Binder substitutions against a plasmid replication protein

Target, plasmid replication protein: MIKKRNWGAVIYPESAPVDWIDILKIKGITFAVSPLHDKDLDNGSNGTQLKKAHYHIIMCFDGPVTDKTVNDLLHSLNQPIGIPLESVRGYYRYFTHKDNPEKYQYDEKEIRLFNGFDVSDVLNGFEVYQHMKEIQNLIIENDIIEYCDLIDYLLINDYGELWNVACSHTLFFNSYITSKRHAYEKSLK

Starting minibinder: RSAEEFREMLEEARRLLDGGDFKQAYKALVELREMLDDADDDGDDEEIEALKAAVMELLIELAARYQ

The predicted pose of the binder on its target:
Amino acid sequence: MIKKRNWGAVIYPESAPVDWIDILKIKGITFAVSPLHDKDLDNGSNGTQLKKAHYHIIMCFDGPVTDKTVNDLLHSLNQPIGIPLESVRGYYRYFTHKDNPEKYQYDEKEIRLFNGFDVSDVLNGFEVYQHMKEIQNLIIENDIIEYCDLIDYLLINDYGELWNVACSHTLFFNSYITSKRHAYEKSLK
Amino acid sequence: RSAEEFREMLEEARRLLDGGDFKQAYKALVELREMLDDADDDGDDEEIEALKAAVMELLIELAARYQ
């Protein structure tokens, strides 16, 4: 018997229920979903064939749960057994192959976070600053003039990491957007 | 507790996985991962970190094959 708070899993959309994300959301499970891994090479083929398309997910529970509990859930979704995790950061970085430069590098903006998945457990301070700069660039590139428009933009595009960073830095981004709008209004006279 | 002992455990887990002994391989990899985590909580031993990464790769491969 293995008991952990955090569990990794592989989800094959080909065999999963169409609404598998909603099933996990309704169950109240805190979880993160990787970009779709549809460009991973099958090492057994000398890199000539692609692996079946899949997601990686991390599920975080309020307290330790057994492998039976997790595997019963995953089997109900017709998916493989779970991977017990002590720390989530390593598997989270695997979502994009950040520490595996020899593999295809997926875009971290495609990571989706659900039911309060806390980016502070997976991003360090330098990475948060990098995300803040990217949000600032999106504000400029999309001419965002209201904080609610920023949050809606990030939500509609499913930018889970950026949405979480923007939500946790409300005062900064609201002040920045307000100042930017004020400067633009002055330029119109 | 030596890095050589960990490498031998990893090779045994690899043999179990390649031989299709998925339940035994899974148990071995989980136990090895916990031993590696105990050996280097801070993640400042490069050899132990490389072993942790290798164990994670095998666990992902096993989960994909064991249904």
């Amino acid at each position: 018997m293995i008991k952990k708070r955090n569990w990794g899993a592989v989800i094959y959309p080909e065999s999963a229920p169409v609404d598998w994300i909603d099933i996990l959301k309704i169950k109240g499970i805190t979880f993160a979903v990787s970009p779709l891994h549809d460009k991973d090479l099958d090492n057994g083929s000398n890199g000539t064939q692609l692996k079946k398309a899949h997601y990686h997910i991390i599920m975080c529970f309020d307290g330790p749960v057994t492998d039976k509990t997790v595997n019963d859930l995953l089997h109900s979704l017709n998916q493989p057994i779970g991977i017990p995790l002590e720390s989530v950061r390593g598997y989270y970085r695997y979502f994009t192959h950040k520490d595996n430069p020899e593999k295809y590098q997926y875009d971290e903006k495609e990571i989706r976070l659900f039911n309060g998945f806390d980016v502070s457990d997976v991003l360090n301070g330098f990475e948060v600053y990098q995300h803040m700069k990217e949000i600032q660039n999106l504000i400029i590139e999309n001419d965002i003039i209201e904080y609610c428009d920023l949050i809606d933009y990030l939500l509609i595009n499913d930018y889970g990491e950026l949405w979480n960073v923007a939500c946790s830095h409300t005062l900064f981004f609201n002040s920045y957007i307000t100042s930017k709008r004020h400067a633009y209004e002055k330029s119109l006279k | 507790r030596s890095a050589e002992e960990f490498r031998e455990m990893l090779e045994e887990a690899r043999r179990l996985l390649d031989g299709g002994d998925f339940k035994q391989a899974y148990k071995a990899l989980v136990e090895l991962r916990e031993m590696l985590d105990d050996a280097d909580d801070d993640g400042d031993d490069e050899e132990i970190e490389a072993l942790k990464a290798a164990v994670m790769e095998l666990l992902i491969e096993l989960a994909a094959r064991y249904q």

All structures and binding effects here are computed estimates, and only experiments could confirm them.

1. V30L+R33Q+M56F+I60N is predicted to be strongly beneficial relative to the starting design. On binder helix 2, R33 had no stable contact, whereas Q33 hydrogen bonds to the backbone of target P84 and E86. L30 keeps target P84 but loses I2. On helix 3, M56 reached only target Y91, while the broad ring of F56 lies against L85, G90, Y91 and Y94. N60 gives up I60's contact with target Y94, adds V10 and I83, and hydrogen bonds to Y91. These gains plausibly outweigh the lost salt bridge from binder E34 to target K4, though no single substitution can be credited. All four carry forward as the reference.

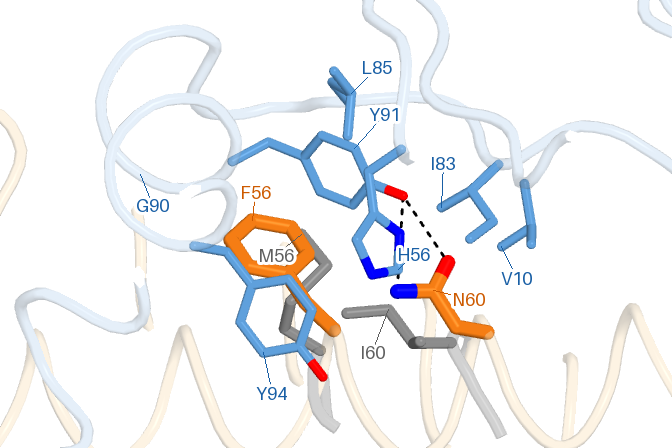
I60N and M56F with target V10, H56, I83, L85, G90, Y91 and Y94, showing old side chains in gray, new ones in orange and target residues in blue. The close-ups each come from a single predicted structure, whose polar contacts are dashed; some don't hold up in repeat predictions, and the text doesn't count them.

2. Y26G+E61Q+A63L is inferior to the reference by the score. On helix 3, L63 adds target I83 to alanine's contact with I81, while position 61 has no lasting contact either way. G26 loses tyrosine's light contacts with target I2, G82 and P84, and glycine may loosen helix 2. Binder N60 also loses its hydrogen bond to target Y91 and its contacts with V10 and H56, which may cost more than leucine adds.

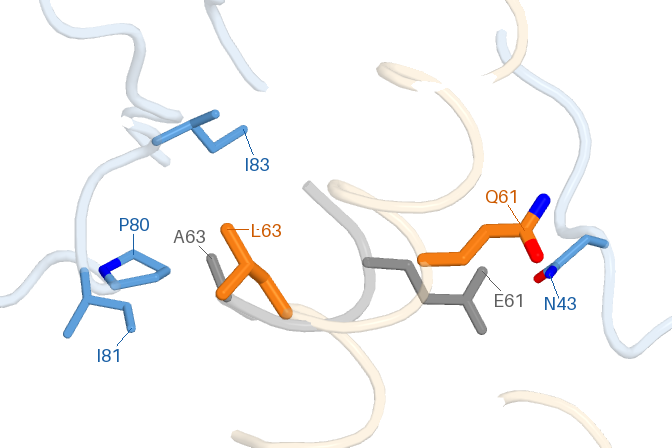
A63L and E61Q near target P80, I81 and I83.

3. With F56V+E57P, predicted affinity is much lower, and the binder can no longer be placed reliably. Valine is probably too short to cover target L85, G90, Y91 and Y94 as F56 does. Proline cannot replace E57's salt bridges to target K51 and K103, and with no backbone NH it may distort helix 3. Either change could be responsible.

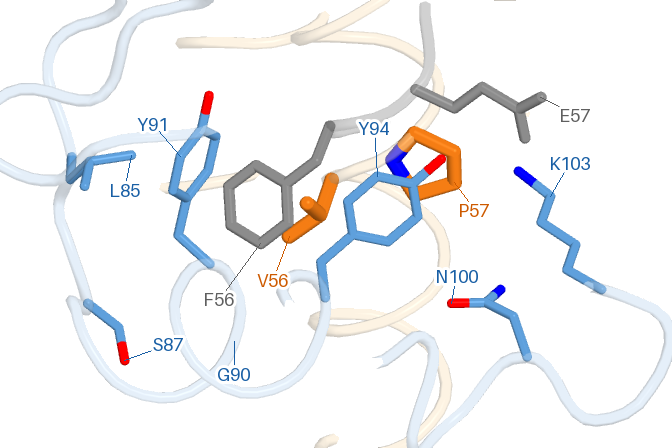
F56V and E57P with target L85, G90, Y91, Y94 and K103.

4. Q33E+D37I is predicted to be strongly deleterious. I37 removes an acid from beside target E86 and touches both E86 and S87, which looks helpful. However, E33 brings a new acid to E86 and loses glutamine's contact with target L85 and its hydrogen bond to the P84 backbone. A likely reason is that a charged carboxylate, unlike an amide, cannot donate to a backbone carbonyl.

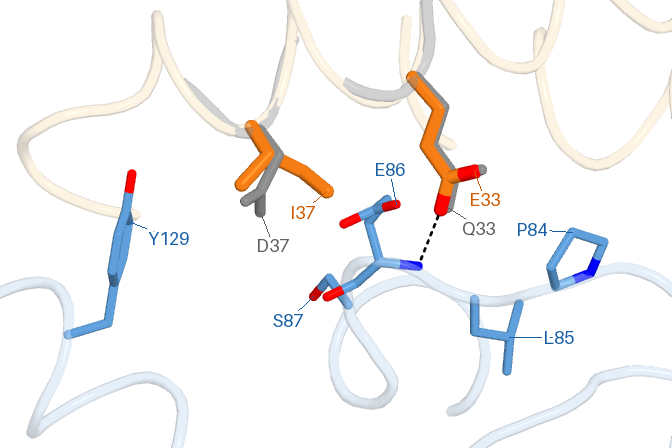
Q33E and D37I near target P84, L85, E86 and S87, with the old binder overlaid on the new pose.

5. Y26V+L30F is far inferior by the score. F30 retains target P84 and adds I2, but V26 loses tyrosine's glancing contacts, and binder N60 slips away from target H56. These modest changes hardly explain so large a drop. Valine's weak preference for helices or crowding by the new ring might contribute.

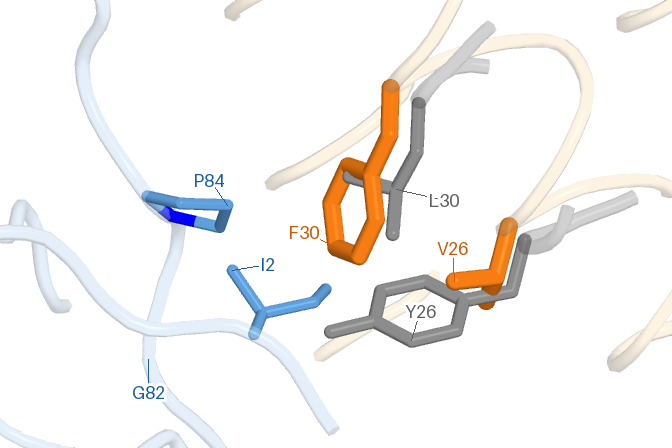
L30F and Y26V beside target I2, G82 and P84.

6. Predicted affinity is far lower for Q33M+E49A+F56M, and no dependable binding mode emerges. A49 removes an acid from near target D99, which should ease repulsion. But M33 cannot make glutamine's hydrogen bonds to the target backbone, and M56 restores the flexible side chain that reached only target Y91 in the starting design. Weakening both helices' contacts at once may be the problem.

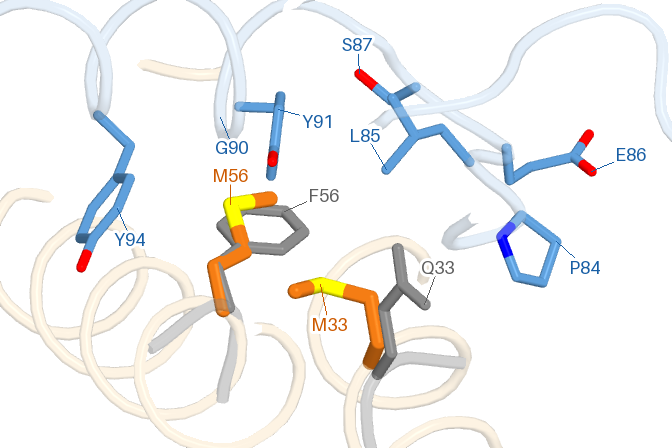
F56M and Q33M with target P84, L85, E86, G90, Y91 and Y94.

7. D37R+N60Y+A64V is far inferior to the reference by the score. R37 turns the like-charge pairing with target E86 into a salt bridge, and position 64 still only grazes target Y12 and P80. Y60 keeps target V10 and H56 and reaches H54, but loses I83 and Y91, including the hydrogen bond. The larger ring may fit poorly here, and the new salt bridge does not rescue the combination.

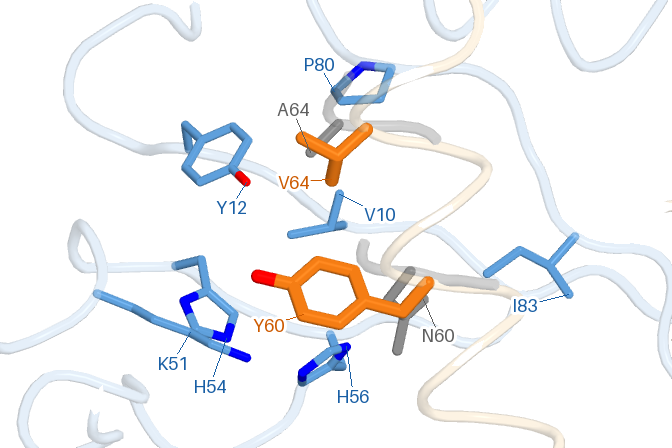
N60Y and A64V near target V10, Y12, H54, H56, P80 and I83.

8. R14Q+A50Q+E57M is predicted to be neutral, so the reference stays. Position 14, on helix 1, has no regular contact with the target before or after. M57 still rests against target Y94 but forfeits the salt bridges to K51 and K103, while Q50 and the binder's A53 settle against target D99. Either those exposed bridges are worth little or the new contacts make up for them.

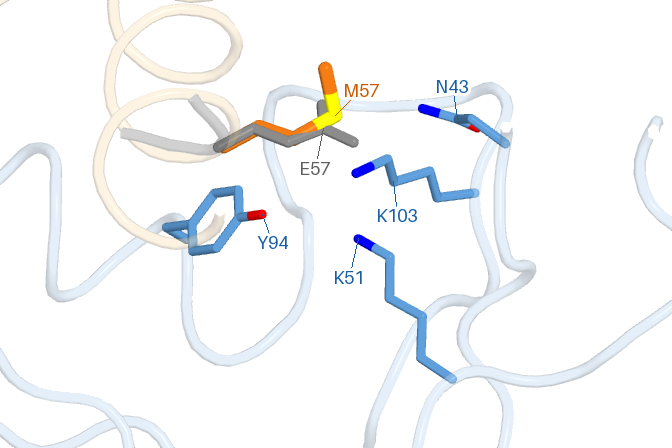
E57M with target K51, Y94 and K103.

9. For D37K+L59K, predicted affinity is much lower, with no trustworthy model of the complex. K37 could in principle pair with target E86. L59, though, makes a hydrophobic contact with target I83, and lysine would put a charge there. The cost of shielding that charge from water is a plausible cause, although the two substitutions are not separated.

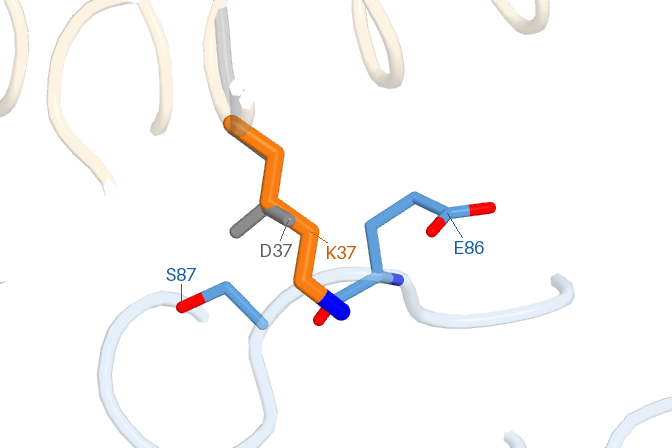
D37K near target E86 and S87, with the variant overlaid on the earlier design's pose.

10. D37S+E49V+A50K+E61K is predicted to be deleterious. S37 removes the like charge beside target E86 but keeps only a faint contact. V49 replaces the acid near target D99 with a nonpolar contact, K50 merely brushes D99, and position 61 stays unengaged. The contacts do not explain the decline, but removing apparent repulsions is evidently not enough.

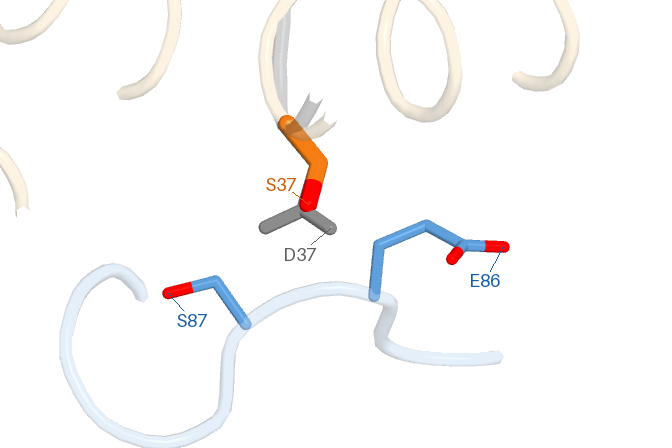
D37S beside target E86 and S87.

11. A54H+E57D is superior by the score. The shorter D57 loses the salt bridge to target K51, keeps the one to K103, and adds a hydrogen bond to Y94 while still lying against it. H54 lightly meets target N100 and E102, which alanine did not reach. Binder A53 gains target D99, while N60 loses H56. A closer polar fit around Y94 may explain the improvement, and both substitutions enter the reference.

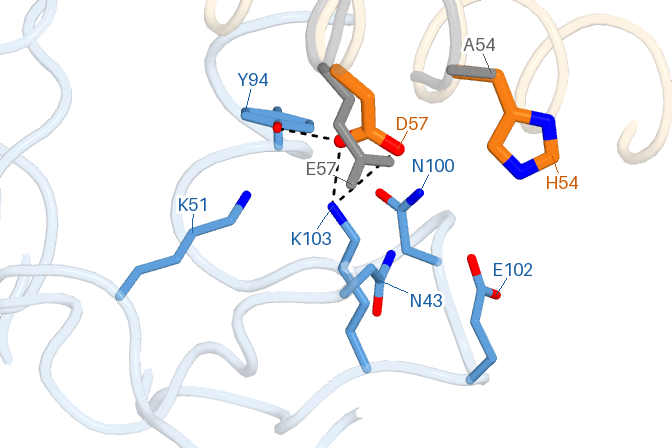
E57D and A54H with target K51, Y94, N100, E102 and K103.

12. Predicted affinity is higher with D41P+A53G+E61D. D61 forms a salt bridge to target K51 that E61 did not make. G53 trades alanine's contact with target D99 for light ones with Y94, N100 and K103, and the backbone of binder A50 now hydrogen bonds to N100. Removing the methyl group may let helix 3 approach more closely, although binder F56 loses target L85. Position 41 stays off the interface, where proline might stiffen its loop. All three carry forward.

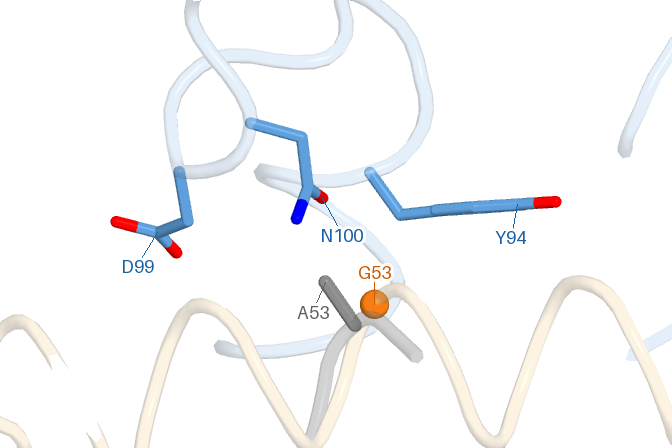
A53G near target Y94, D99 and N100.

13. Q33I+G53H is inferior to the updated reference by the score. H53 reaches target R93, Y94, H97, D99 and N100 and hydrogen bonds to the D99 backbone. I33, however, loses all of glutamine's contacts with target P84, L85 and E86, including the hydrogen bonds. That loss may outweigh the gain, so histidine itself cannot be judged from this pair.

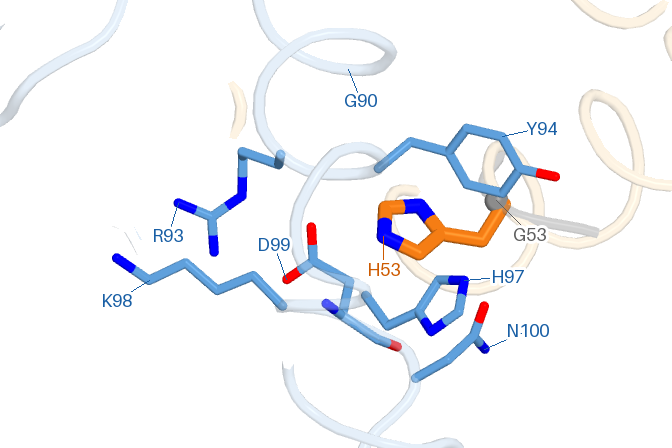
G53H with target R93, Y94, H97, D99 and N100.

14. Y26W+F56K+D61Q+A64I is predicted to be highly deleterious, and the binder's placement becomes uncertain. K56 would put a charge where phenylalanine covers target G90, Y91 and Y94, and neutral Q61 cannot keep the salt bridge to target K51. W26 and I64 add bulk near target I2 and Y12/P80, respectively. Losing the ring at 56 is a likely contributor, in line with rounds 3 and 6.

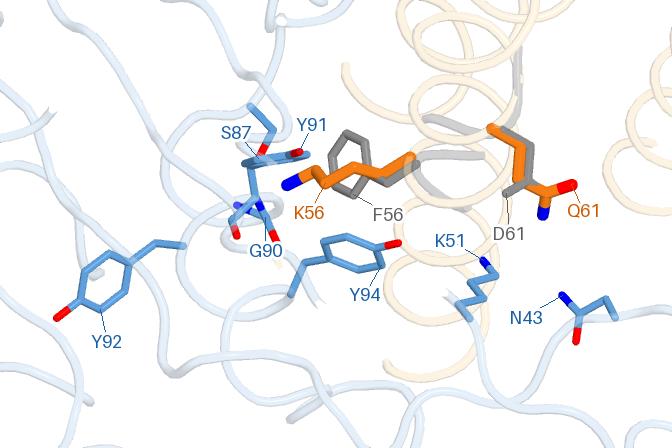
F56K and D61Q near target K51, G90, Y91 and Y94, with the variant overlaid on the earlier design's pose.

15. With Y26L+Q33R+E49Y+A63V, predicted affinity is much lower. Y49 exchanges glutamate's salt bridge to target R89 for a hydrogen bond and adds G90 and R93, while V63 adds target P80. On helix 2, L26 loses target I2, and R33 keeps the hydrogen bond to the P84 backbone but lets go of L85 and E86. The weaker hold of helix 2 may outweigh the extra contacts on helix 3.

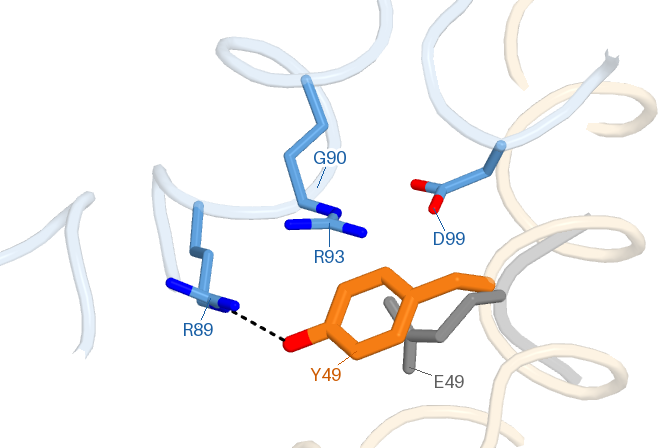
E49Y with target R89, G90, R93 and D99.

16. L30V+A50H+F56W+N60Y is inferior by the score. V30 keeps target P84, H50 adds a hydrogen bond to target E102, and W56 extends to target I83. Y60 hydrogen bonds to both Y91 and the A9 backbone of the target, so it can reach Y91 in this setting. Meanwhile, binder Q33 loses target E86, and binder D42 loses its backbone hydrogen bond to target N124. The larger rings may shift the binder at the expense of these contacts.

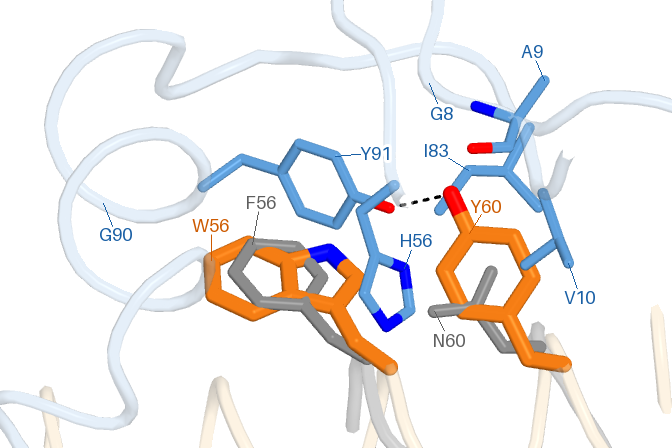
N60Y and F56W with target A9, V10, H56, I83, G90 and Y91.

The best design overall is the reference from round 12, which carries V30L+R33Q+D41P+A53G+A54H+M56F+E57D+I60N+E61D. It is far superior to the start by the score, and its interface is modelled with confidence.

Final minibinder: RSAEEFREMLEEARRLLDGGDFKQAYKALLELQEMLDDADPDGDDEEIEALKGHVFDLLNDLAARYQ

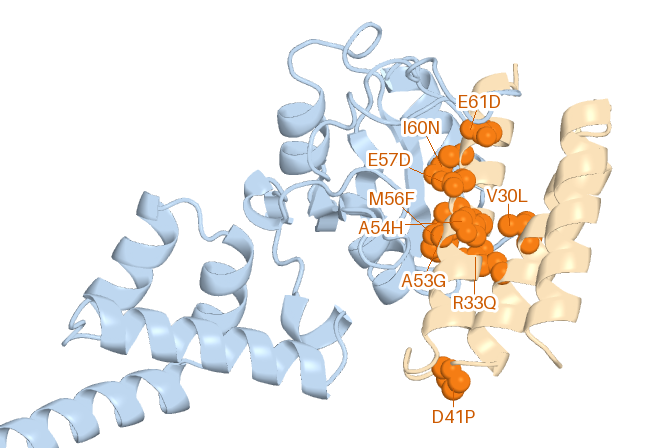
The final complex, with the target in pale blue, the binder in pale orange and side chains that differ from the start as orange spheres.

Every round changes several positions, so the preferences for this target are inferences. On binder helix 3, the predictions favor phenylalanine at 56 against target G90, Y91 and Y94, and asparagine at 60 to hydrogen bond with Y91. They favor nonpolar contacts from binder L59, A63 and Y66 to target I83 and I81. Short acids at 57 and 61 pair with target K103 and K51, though round 8 suggests that the charge at 57 is negotiable. Glycine at 53 accompanies a backbone hydrogen bond from binder A50 to target N100.

On helix 2, the predictions favor glutamine at 33 to bond with the backbone of target P84 and E86, supported by binder L30 against P84 and Y26 against I2. Every variant that replaces Y26, Q33 or F56 fares worse, as does every one that replaces D37, despite its like charge beside target E86. The predictions argue against lysine at the hydrophobic positions 56 and 59, proline within helix 3, and added bulk that comes at the cost of existing hydrogen bonds.